# Fitting a minibinder to an SMI1/KNR4 family protein

A leucine sits in a loop of our target, an SMI1/KNR4 family protein, offering a hydrophobic foothold in a site rich in acidic side chains. What should an 87-residue minibinder put against such a surface?

Target sequence: MKHTLKDSSFEFSETEVIYEVLNIGELEDGLFEIEFELTFSFGFLKYSHPFIWINEDIDTLVEQLKKMDEENEGTLSVLSPGVSFAYSKYPHDENVYEFTVFMDTGYINSYMGTESKFGITVVASFDDIERWILSFIK

Starting binder: SARRKQYVDAIVIGNAVYQLSKLTGKGPPEGLKERGREKLESEEFKDIVRKLVELAAKLLGLSEEEKEQLAEDIYESAKEYVENELQ

The two are predicted to dock like this:
Amino acid sequence: MKHTLKDSSFEFSETEVIYEVLNIGELEDGLFEIEFELTFSFGFLKYSHPFIWINEDIDTLVEQLKKMDEENEGTLSVLSPGVSFAYSKYPHDENVYEFTVFMDTGYINSYMGTESKFGITVVASFDDIERWILSFIK
Amino acid sequence: SARRKQYVDAIVIGNAVYQLSKLTGKGPPEGLKERGREKLESEEFKDIVRKLVELAAKLLGLSEEEKEQLAEDIYESAKEYVENELQ
């Protein structure tokens, strides 16, 4: 099942970030490997790449969400490389964020790391961002 | 459990070495090993290690001793990367 975080900066935006869980494998009791495909969509243009997390990456990300209440901007990180997040509160709406999802281009290409970034920014409420992230575990 | 910690440590160590490779890649292709040694001692990498260890520590409830050991393991793997993988 695909889980979509849609840009709400204007009504007819076609910008969205999507993930789909492709497989869940148990490594041991209580520890799961989660293969998912992350898609950046700009209407007719799409880019997708698979990533592998463990459930502890998701737990870390959920804990990091608390930072969004405490700071007007920042980054969210997980244990695994390859995917990261940035957020910035809208000046006149405390519940609305510019939320950016990054794919690390060096990680994707299996070359030496690079500072080049490949990201998609959506405007979304905290509740929508949280629901989107929590869909990994529901 | 001990296995859960092993997986988390391995992921964090791997991520840290990857982040070092990003720092080392900032520059011309010659002198990579020397730049790697330089970046290994940098404040930028020290900050990266500290942040990754903190993430693991929050998740696993690591003691101060366990945090120090994870940091040492990261530096050991990062040094090995610089000495064995870079030119």

Every structure and outcome here is a computational prediction; none comes from an assay.

That leucine is the target's Leu79. The binder's first helix runs across it, from target Glu28 and Leu31 at one end to Asp104 and Met112 at the other. Its third helix lies against target Glu56, Thr60, Glu63 and Gln64. Each variant makes replacements in the running best binder, initially the starting design.

## Variant 1

Problem: p.Arg4Tyr with p.Leu59Thr: good idea or bad idea for binding?

Solution: Good idea; predicted affinity rises sharply. In the first helix, Arg4 forms a salt bridge with target Glu56. Tyr4 instead packs against target Gly30, Leu31 and Glu56 and hydrogen-bonds to Asn55 and Glu56. In the third helix, Thr59 trades leucine's contact with target Glu56 for packing and a hydrogen bond with target Thr60. Both hydroxyls plausibly suit this polar surface, but we cannot divide the credit. Both replacements carry forward.

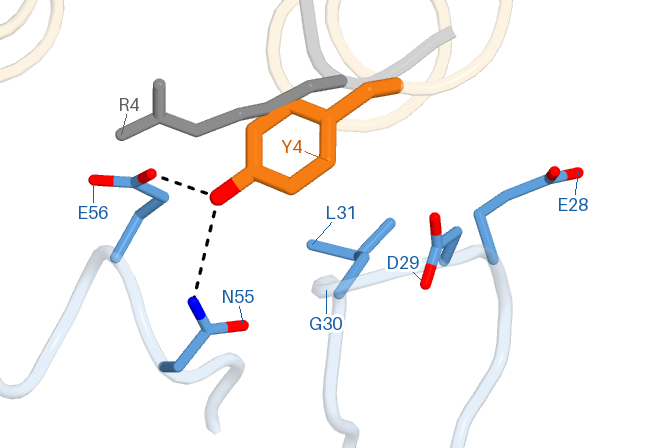
The p.Arg4Tyr replacement, old side chain gray and new orange, with target residues including Gly30, Leu31, Asn55 and Glu56 in blue. Only one of the repeated predictions is pictured each time, with dashes for its possible hydrogen bonds; the text goes by what most predictions agree on, which may be fewer bonds.

## Variant 2

Problem: True or false: relative to the running best, p.Val12Met would favor binding.

Solution: False; it is predicted to disfavor binding strongly. Val12, in the first helix, rests on target Leu79. With methionine, the binder cannot be placed reliably, so we have no new contacts to read. Perhaps the longer side chain crowds the loop. Val12 stays.

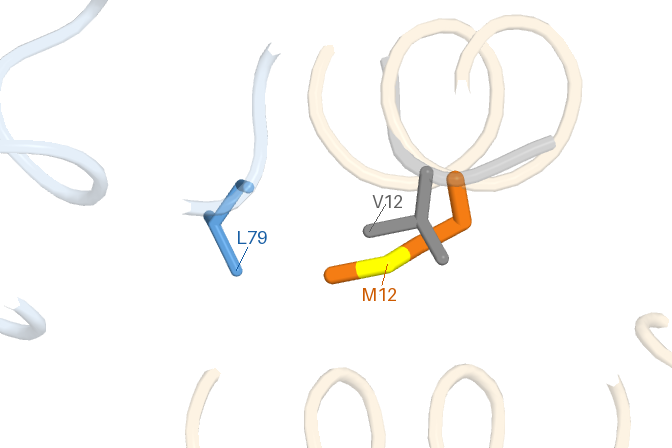
The p.Val12Met replacement beside target Leu79.

## Variant 3

Problem: So if we introduce p.Ser21Ala and p.Thr59Glu, does binding go down?

Solution: Yes, predicted binding drops steeply. Binder Ser21 ordinarily touches target Met112, and binder Thr59 hydrogen-bonds to target Thr60. The variant's binding arrangement is uncertain. Glutamate might be repelled by target Glu56 and Asp59, though the alanine could also contribute. Neither is kept.

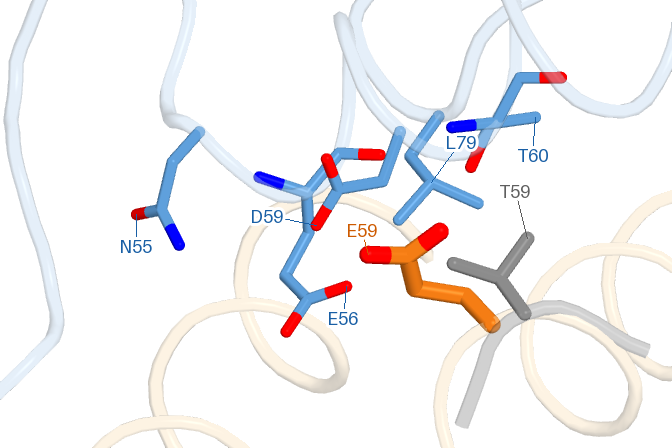
The p.Thr59Glu replacement, overlaid on the earlier design's pose, near target Glu56, Asp59 and Thr60.

## Variant 4

Problem: I'm curious what you think: does p.Ala56Lys leave the target bound more firmly than the running best does?

Solution: Yes, more firmly, by prediction. Either residue at this third-helix position only grazes target Leu79, while elsewhere binder Lys22 gains contact with target Gly113. The local contacts do not explain the gain, although a positive charge may suit so acidic a site. Lys56 joins the running best.

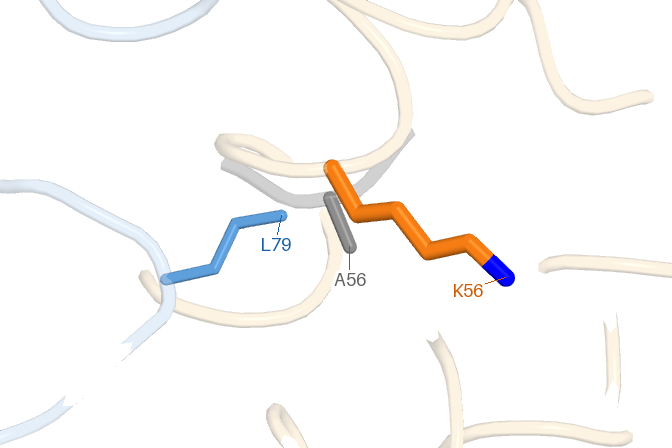
The p.Ala56Lys replacement near target Leu79.

## Variant 5

Problem: What's the binding verdict on p.Ile11Val?

Solution: Favorable: stronger predicted binding. Ile11, in the first helix, lies against target Leu79 and Ser80. Valine keeps both and adds target Ile54, despite being a carbon smaller. The compact side chain may let the helix settle more snugly. Val11 carries forward.

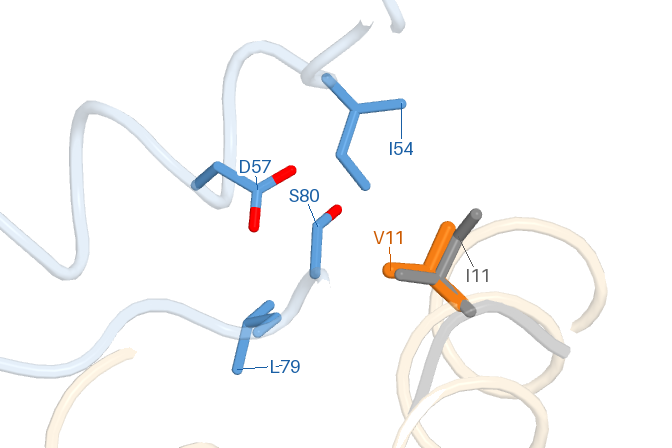
The p.Ile11Val replacement among target Ile54, Asp57, Leu79 and Ser80.

## Variant 6

Problem: Assume p.Tyr7Trp and p.Lys58Ala were introduced. Is binding predicted to drop?

Solution: No, it is predicted to stay about level. In the first helix, Trp7 keeps tyrosine's contacts with target Glu28 and Leu31 and adds Leu27. In the third, Ala58 only skims target Glu63, as lysine does. Both replacements may be tolerated, or their effects may cancel. The running best stands.

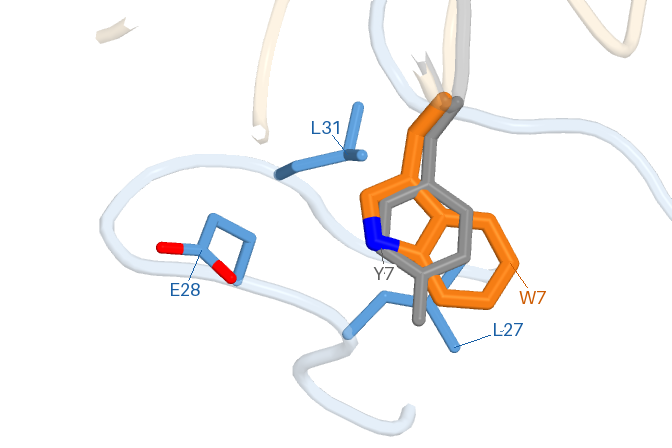
The p.Tyr7Trp replacement beside target Leu27, Glu28 and Leu31.

## Variant 7

Problem: p.Val11Ile with p.Thr59Ala: good idea or bad idea?

Solution: Bad idea; predicted binding drops. Binder Ile11 loses target Ile54. Binder Ala59 still touches target Thr60, but loses the hydrogen bond to it and the contact with target Asp59. Variant 5 suggests that isoleucine bears some of the cost; alanine's share is unknown. Neither is kept.

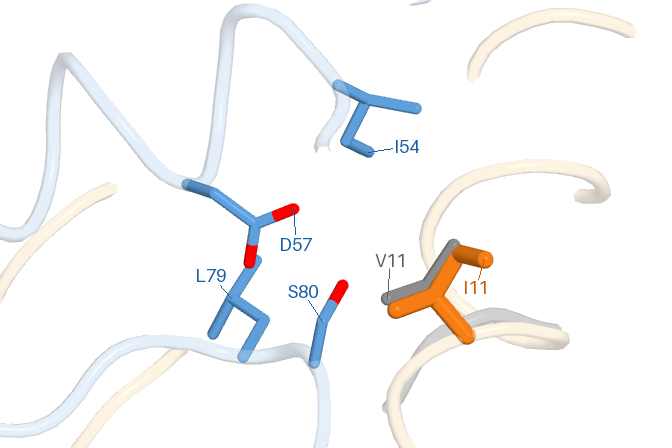
The p.Val11Ile replacement among target Ile54, Asp57, Leu79 and Ser80.

## Variant 8

Problem: True or false: p.Asn15Arg would improve binding over the running best.

Solution: False; modelled binding is much weaker. Midway along the first helix, Asn15 hydrogen-bonds to the backbone of target Leu79. Arginine bonds to the backbone of target Val78 instead, still touching Pro81, while binder Leu55 loses target Gln64 and Val78. The long side chain may disturb neighboring packing that a short amide leaves intact. Asn15 stays.

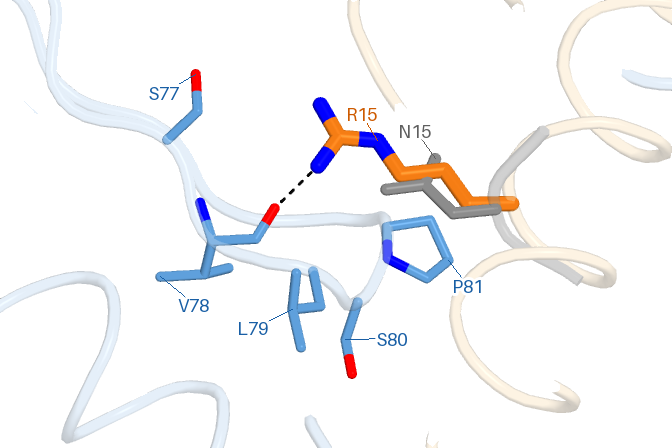
The p.Asn15Arg replacement by the target loop from Ser77 to Pro81.

## Variant 9

Problem: So if we introduce p.Tyr4Trp, does binding go down?

Solution: Yes, computed binding falls sharply. Tryptophan keeps target Leu31 and Glu56 in contact, but loses Gly30 and the hydrogen bond to Glu56. Binder Leu60 also parts from that glutamate. A larger ring apparently cannot substitute for tyrosine's shape and hydroxyl, and Tyr4 remains.

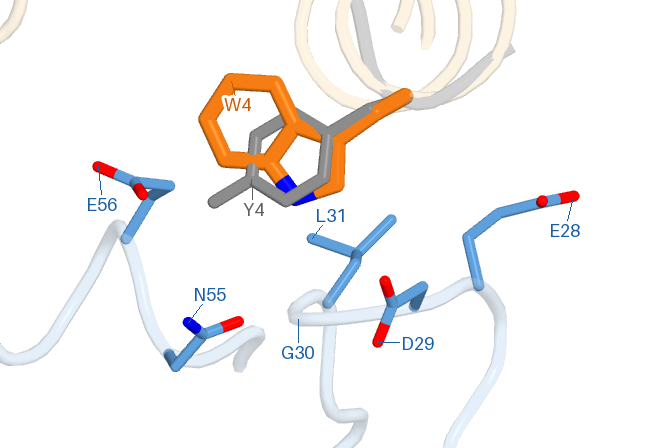
The p.Tyr4Trp replacement near target Gly30, Leu31 and Glu56.

## Variant 10

Problem: I'd welcome your view: does p.Tyr4Asn hold the target more firmly than the running best does?

Solution: No, less firmly, in the prediction. Asparagine gives up target Gly30 and Glu56 while keeping Leu31. It hydrogen-bonds to the backbone of target Asp29 and makes a backbone hydrogen bond with target Glu28. These new bonds may repay only part of the loss. The running best is unchanged.

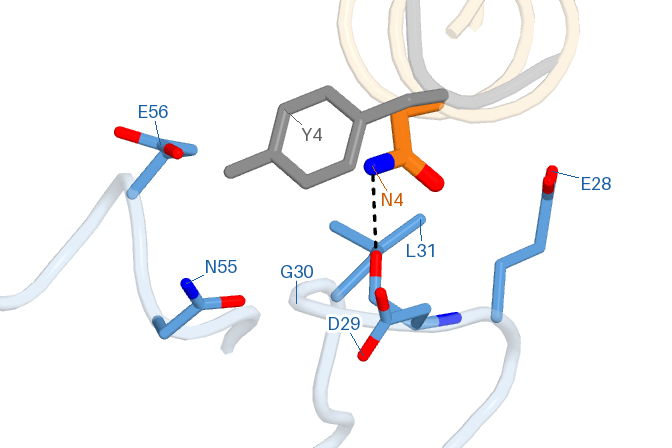
The p.Tyr4Asn replacement near target Glu28, Asp29, Leu31 and Glu56.

## Variant 11

Problem: What's the verdict on p.Gly25Asp with p.Leu55Tyr?

Solution: Unfavorable: far weaker predicted binding. Gly25, ending the first helix, just brushes target Gly113. Leu55, in the third, nestles among target Thr60, Gln64, Ser77, Val78 and Leu79. No dependable complex emerges for the variant. Tyrosine may overfill that niche, or aspartate may be unwelcome on an acidic surface; we cannot tell which matters. Both are dropped.

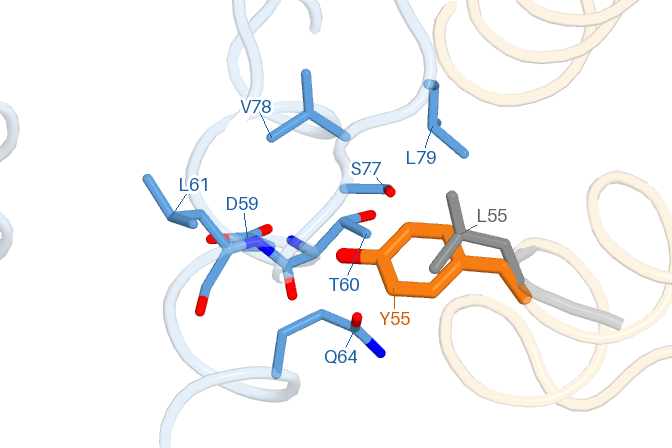
The p.Leu55Tyr replacement, overlaid on the earlier design's pose, among target Thr60, Gln64, Ser77, Val78 and Leu79.

## Variant 12

Problem: Assume p.Tyr18Lys were introduced. Is binding predicted to drop?

Solution: Yes, it is predicted to drop a long way. Tyr18, in the first helix, packs against target Pro81, Asp104, Gly106 and Tyr107, hydrogen-bonding to Asp104 and the Tyr107 backbone. Lysine retains only Pro81 and forms no salt bridge with Asp104. Opposite charge alone seems a poor substitute for a fitted ring. Tyr18 stays.

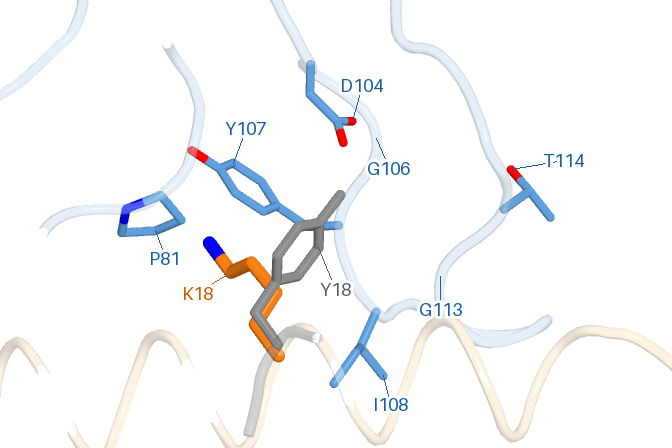
The p.Tyr18Lys replacement among target Pro81, Asp104, Gly106 and Tyr107.

## Variant 13

Problem: p.Lys26Met with p.Lys56Arg: good idea or bad idea?

Solution: Neither, really. Predicted binding holds steady. In the binder's loop, Met26 keeps touching target Glu115 but loses lysine's salt bridge. Binder Arg56 preserves the positive charge and the glancing contact with target Leu79. The bridge may be dispensable, unless arginine offsets its loss. Both lysines remain.

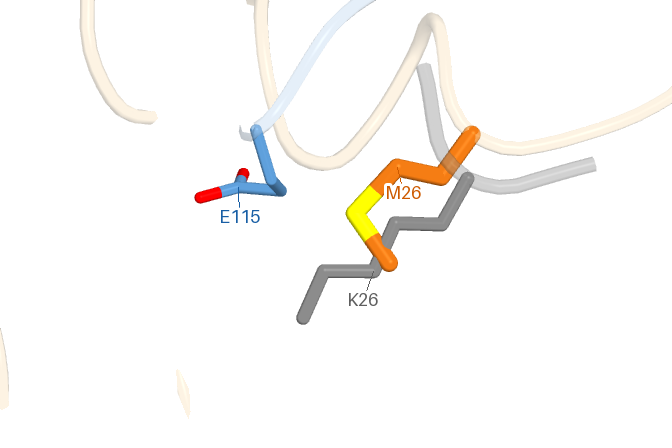
The p.Lys26Met replacement beside target Glu115.

## Variant 14

Problem: True or false: relative to the running best, p.Lys58Trp would favor binding.

Solution: False; it is expected to disfavor binding. Binder Lys58 hardly reaches target Glu63, whereas tryptophan lies against target Glu63, Gln64 and Lys67. Meanwhile, binder Thr59 loses target Asp59, and binder Tyr7 shifts from target Glu28 to Leu27. The bulky ring may gain its contacts at the expense of the wider fit. Lys58 stays.

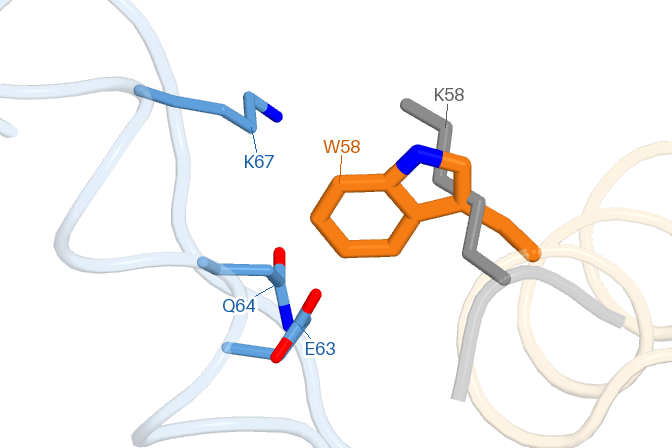
The p.Lys58Trp replacement beside target Glu63, Gln64 and Lys67.

## Variant 15

Problem: If we introduce p.Tyr4Met, does binding go down?

Solution: Yes, predicted binding drops greatly. Methionine touches only target Leu31, giving up Gly30 and both the packing and the hydrogen bond with Glu56. Hydrophobic contact alone appears insufficient here, and Tyr4 is retained.

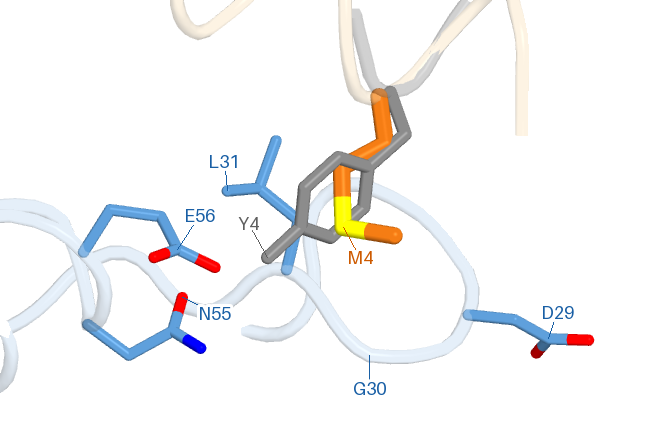
The p.Tyr4Met replacement near target Gly30, Leu31 and Glu56.

## Variant 16

Problem: I wonder what you make of p.Val8Asn: is the target bound more firmly than by the running best?

Solution: No, much less firmly, as modelled. Val8, in the first helix, lightly brushes target Leu31, Ile54, Glu56 and Leu79. Asparagine adds a hydrogen bond to Glu56, but binder Tyr4 loses target Gly30. An amide may be costly in these largely hydrophobic surroundings, or may unsettle the tyrosine. Val8 stays.

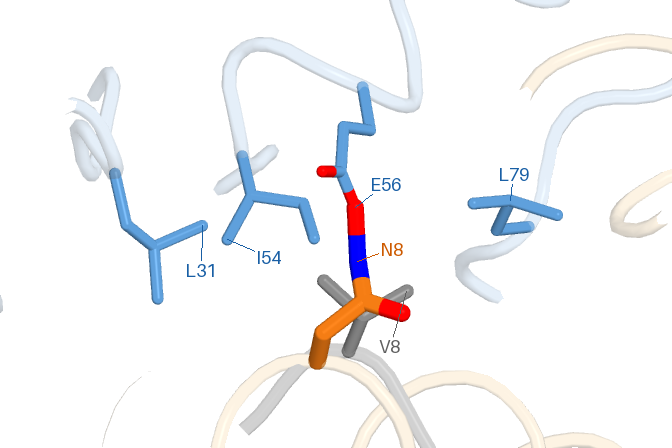
The p.Val8Asn replacement among target Leu31, Ile54, Glu56 and Leu79.

## Variant 17

Problem: What's the binding verdict on p.Ser21Asn?

Solution: Indifferent: no real change is predicted. Late in the first helix, either side chain rests against target Met112, and the amide seems to add nothing. The running best keeps Ser21.

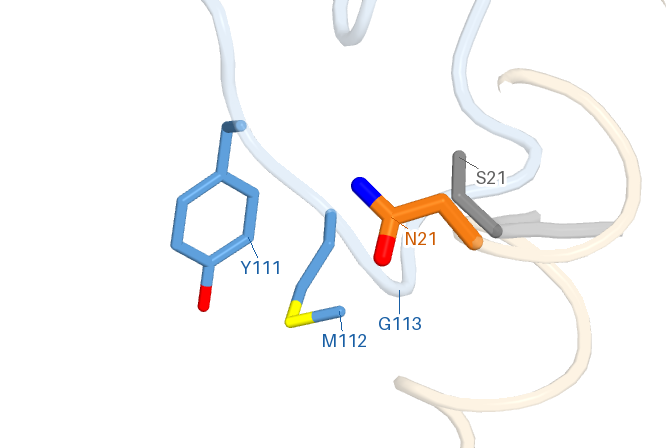
The p.Ser21Asn replacement beside target Tyr111, Met112 and Gly113.

## Variant 18

Problem: Suppose p.Tyr18Asn were introduced. Is binding predicted to drop?

Solution: Yes, a large drop is predicted. Asparagine touches only target Tyr107, losing tyrosine's hydrogen bonds and its packing with target Pro81, Asp104 and Gly106. As with lysine, polarity without the ring's shape seems inadequate. Tyr18 remains.

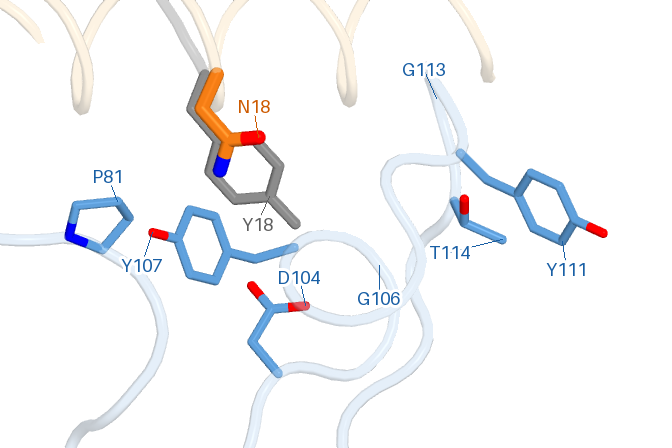
The p.Tyr18Asn replacement among target Pro81, Asp104, Gly106 and Tyr107.

## What this target wants

The overall best is variant 5, carrying p.Arg4Tyr, p.Ile11Val, p.Ala56Lys and p.Leu59Thr. It is predicted to bind far better than the starting design, and its interface is modelled with confidence.

Final binder: SARYKQYVDAVVIGNAVYQLSKLTGKGPPEGLKERGREKLESEEFKDIVRKLVELKAKTLGLSEEEKEQLAEDIYESAKEYVENELQ

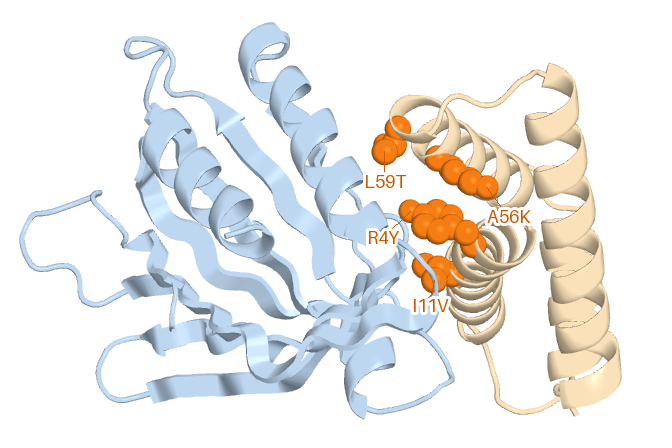
The whole final complex, target pale blue and binder pale orange, with side chains that differ from the start as orange spheres.

The predictions favor a first helix anchored by two tyrosines, each combining ring packing with hydrogen bonding: Tyr4 against target Gly30, Leu31 and Glu56, and Tyr18 against target Pro81, Asp104 and Tyr107. Between them, they favor compact binder side chains around target Leu79: valines at 8, 11 and 12, and Asn15 to bond with the loop's backbone.

On the third helix, the favored design has Leu55 in its niche, Thr59 bonding to target Thr60, and a positive charge at binder position 56, although only the last is tested on its own. Binder position 21 accepts asparagine, while paired replacements suggest some freedom at 7 and 26.

What should we avoid? The predictions argue against replacing either anchoring tyrosine, lengthening the side chains at binder positions 11, 12 or 15, putting an amide at 8, or placing tryptophan at 58. Added acidic residues are also suspect, though that evidence comes only from paired replacements.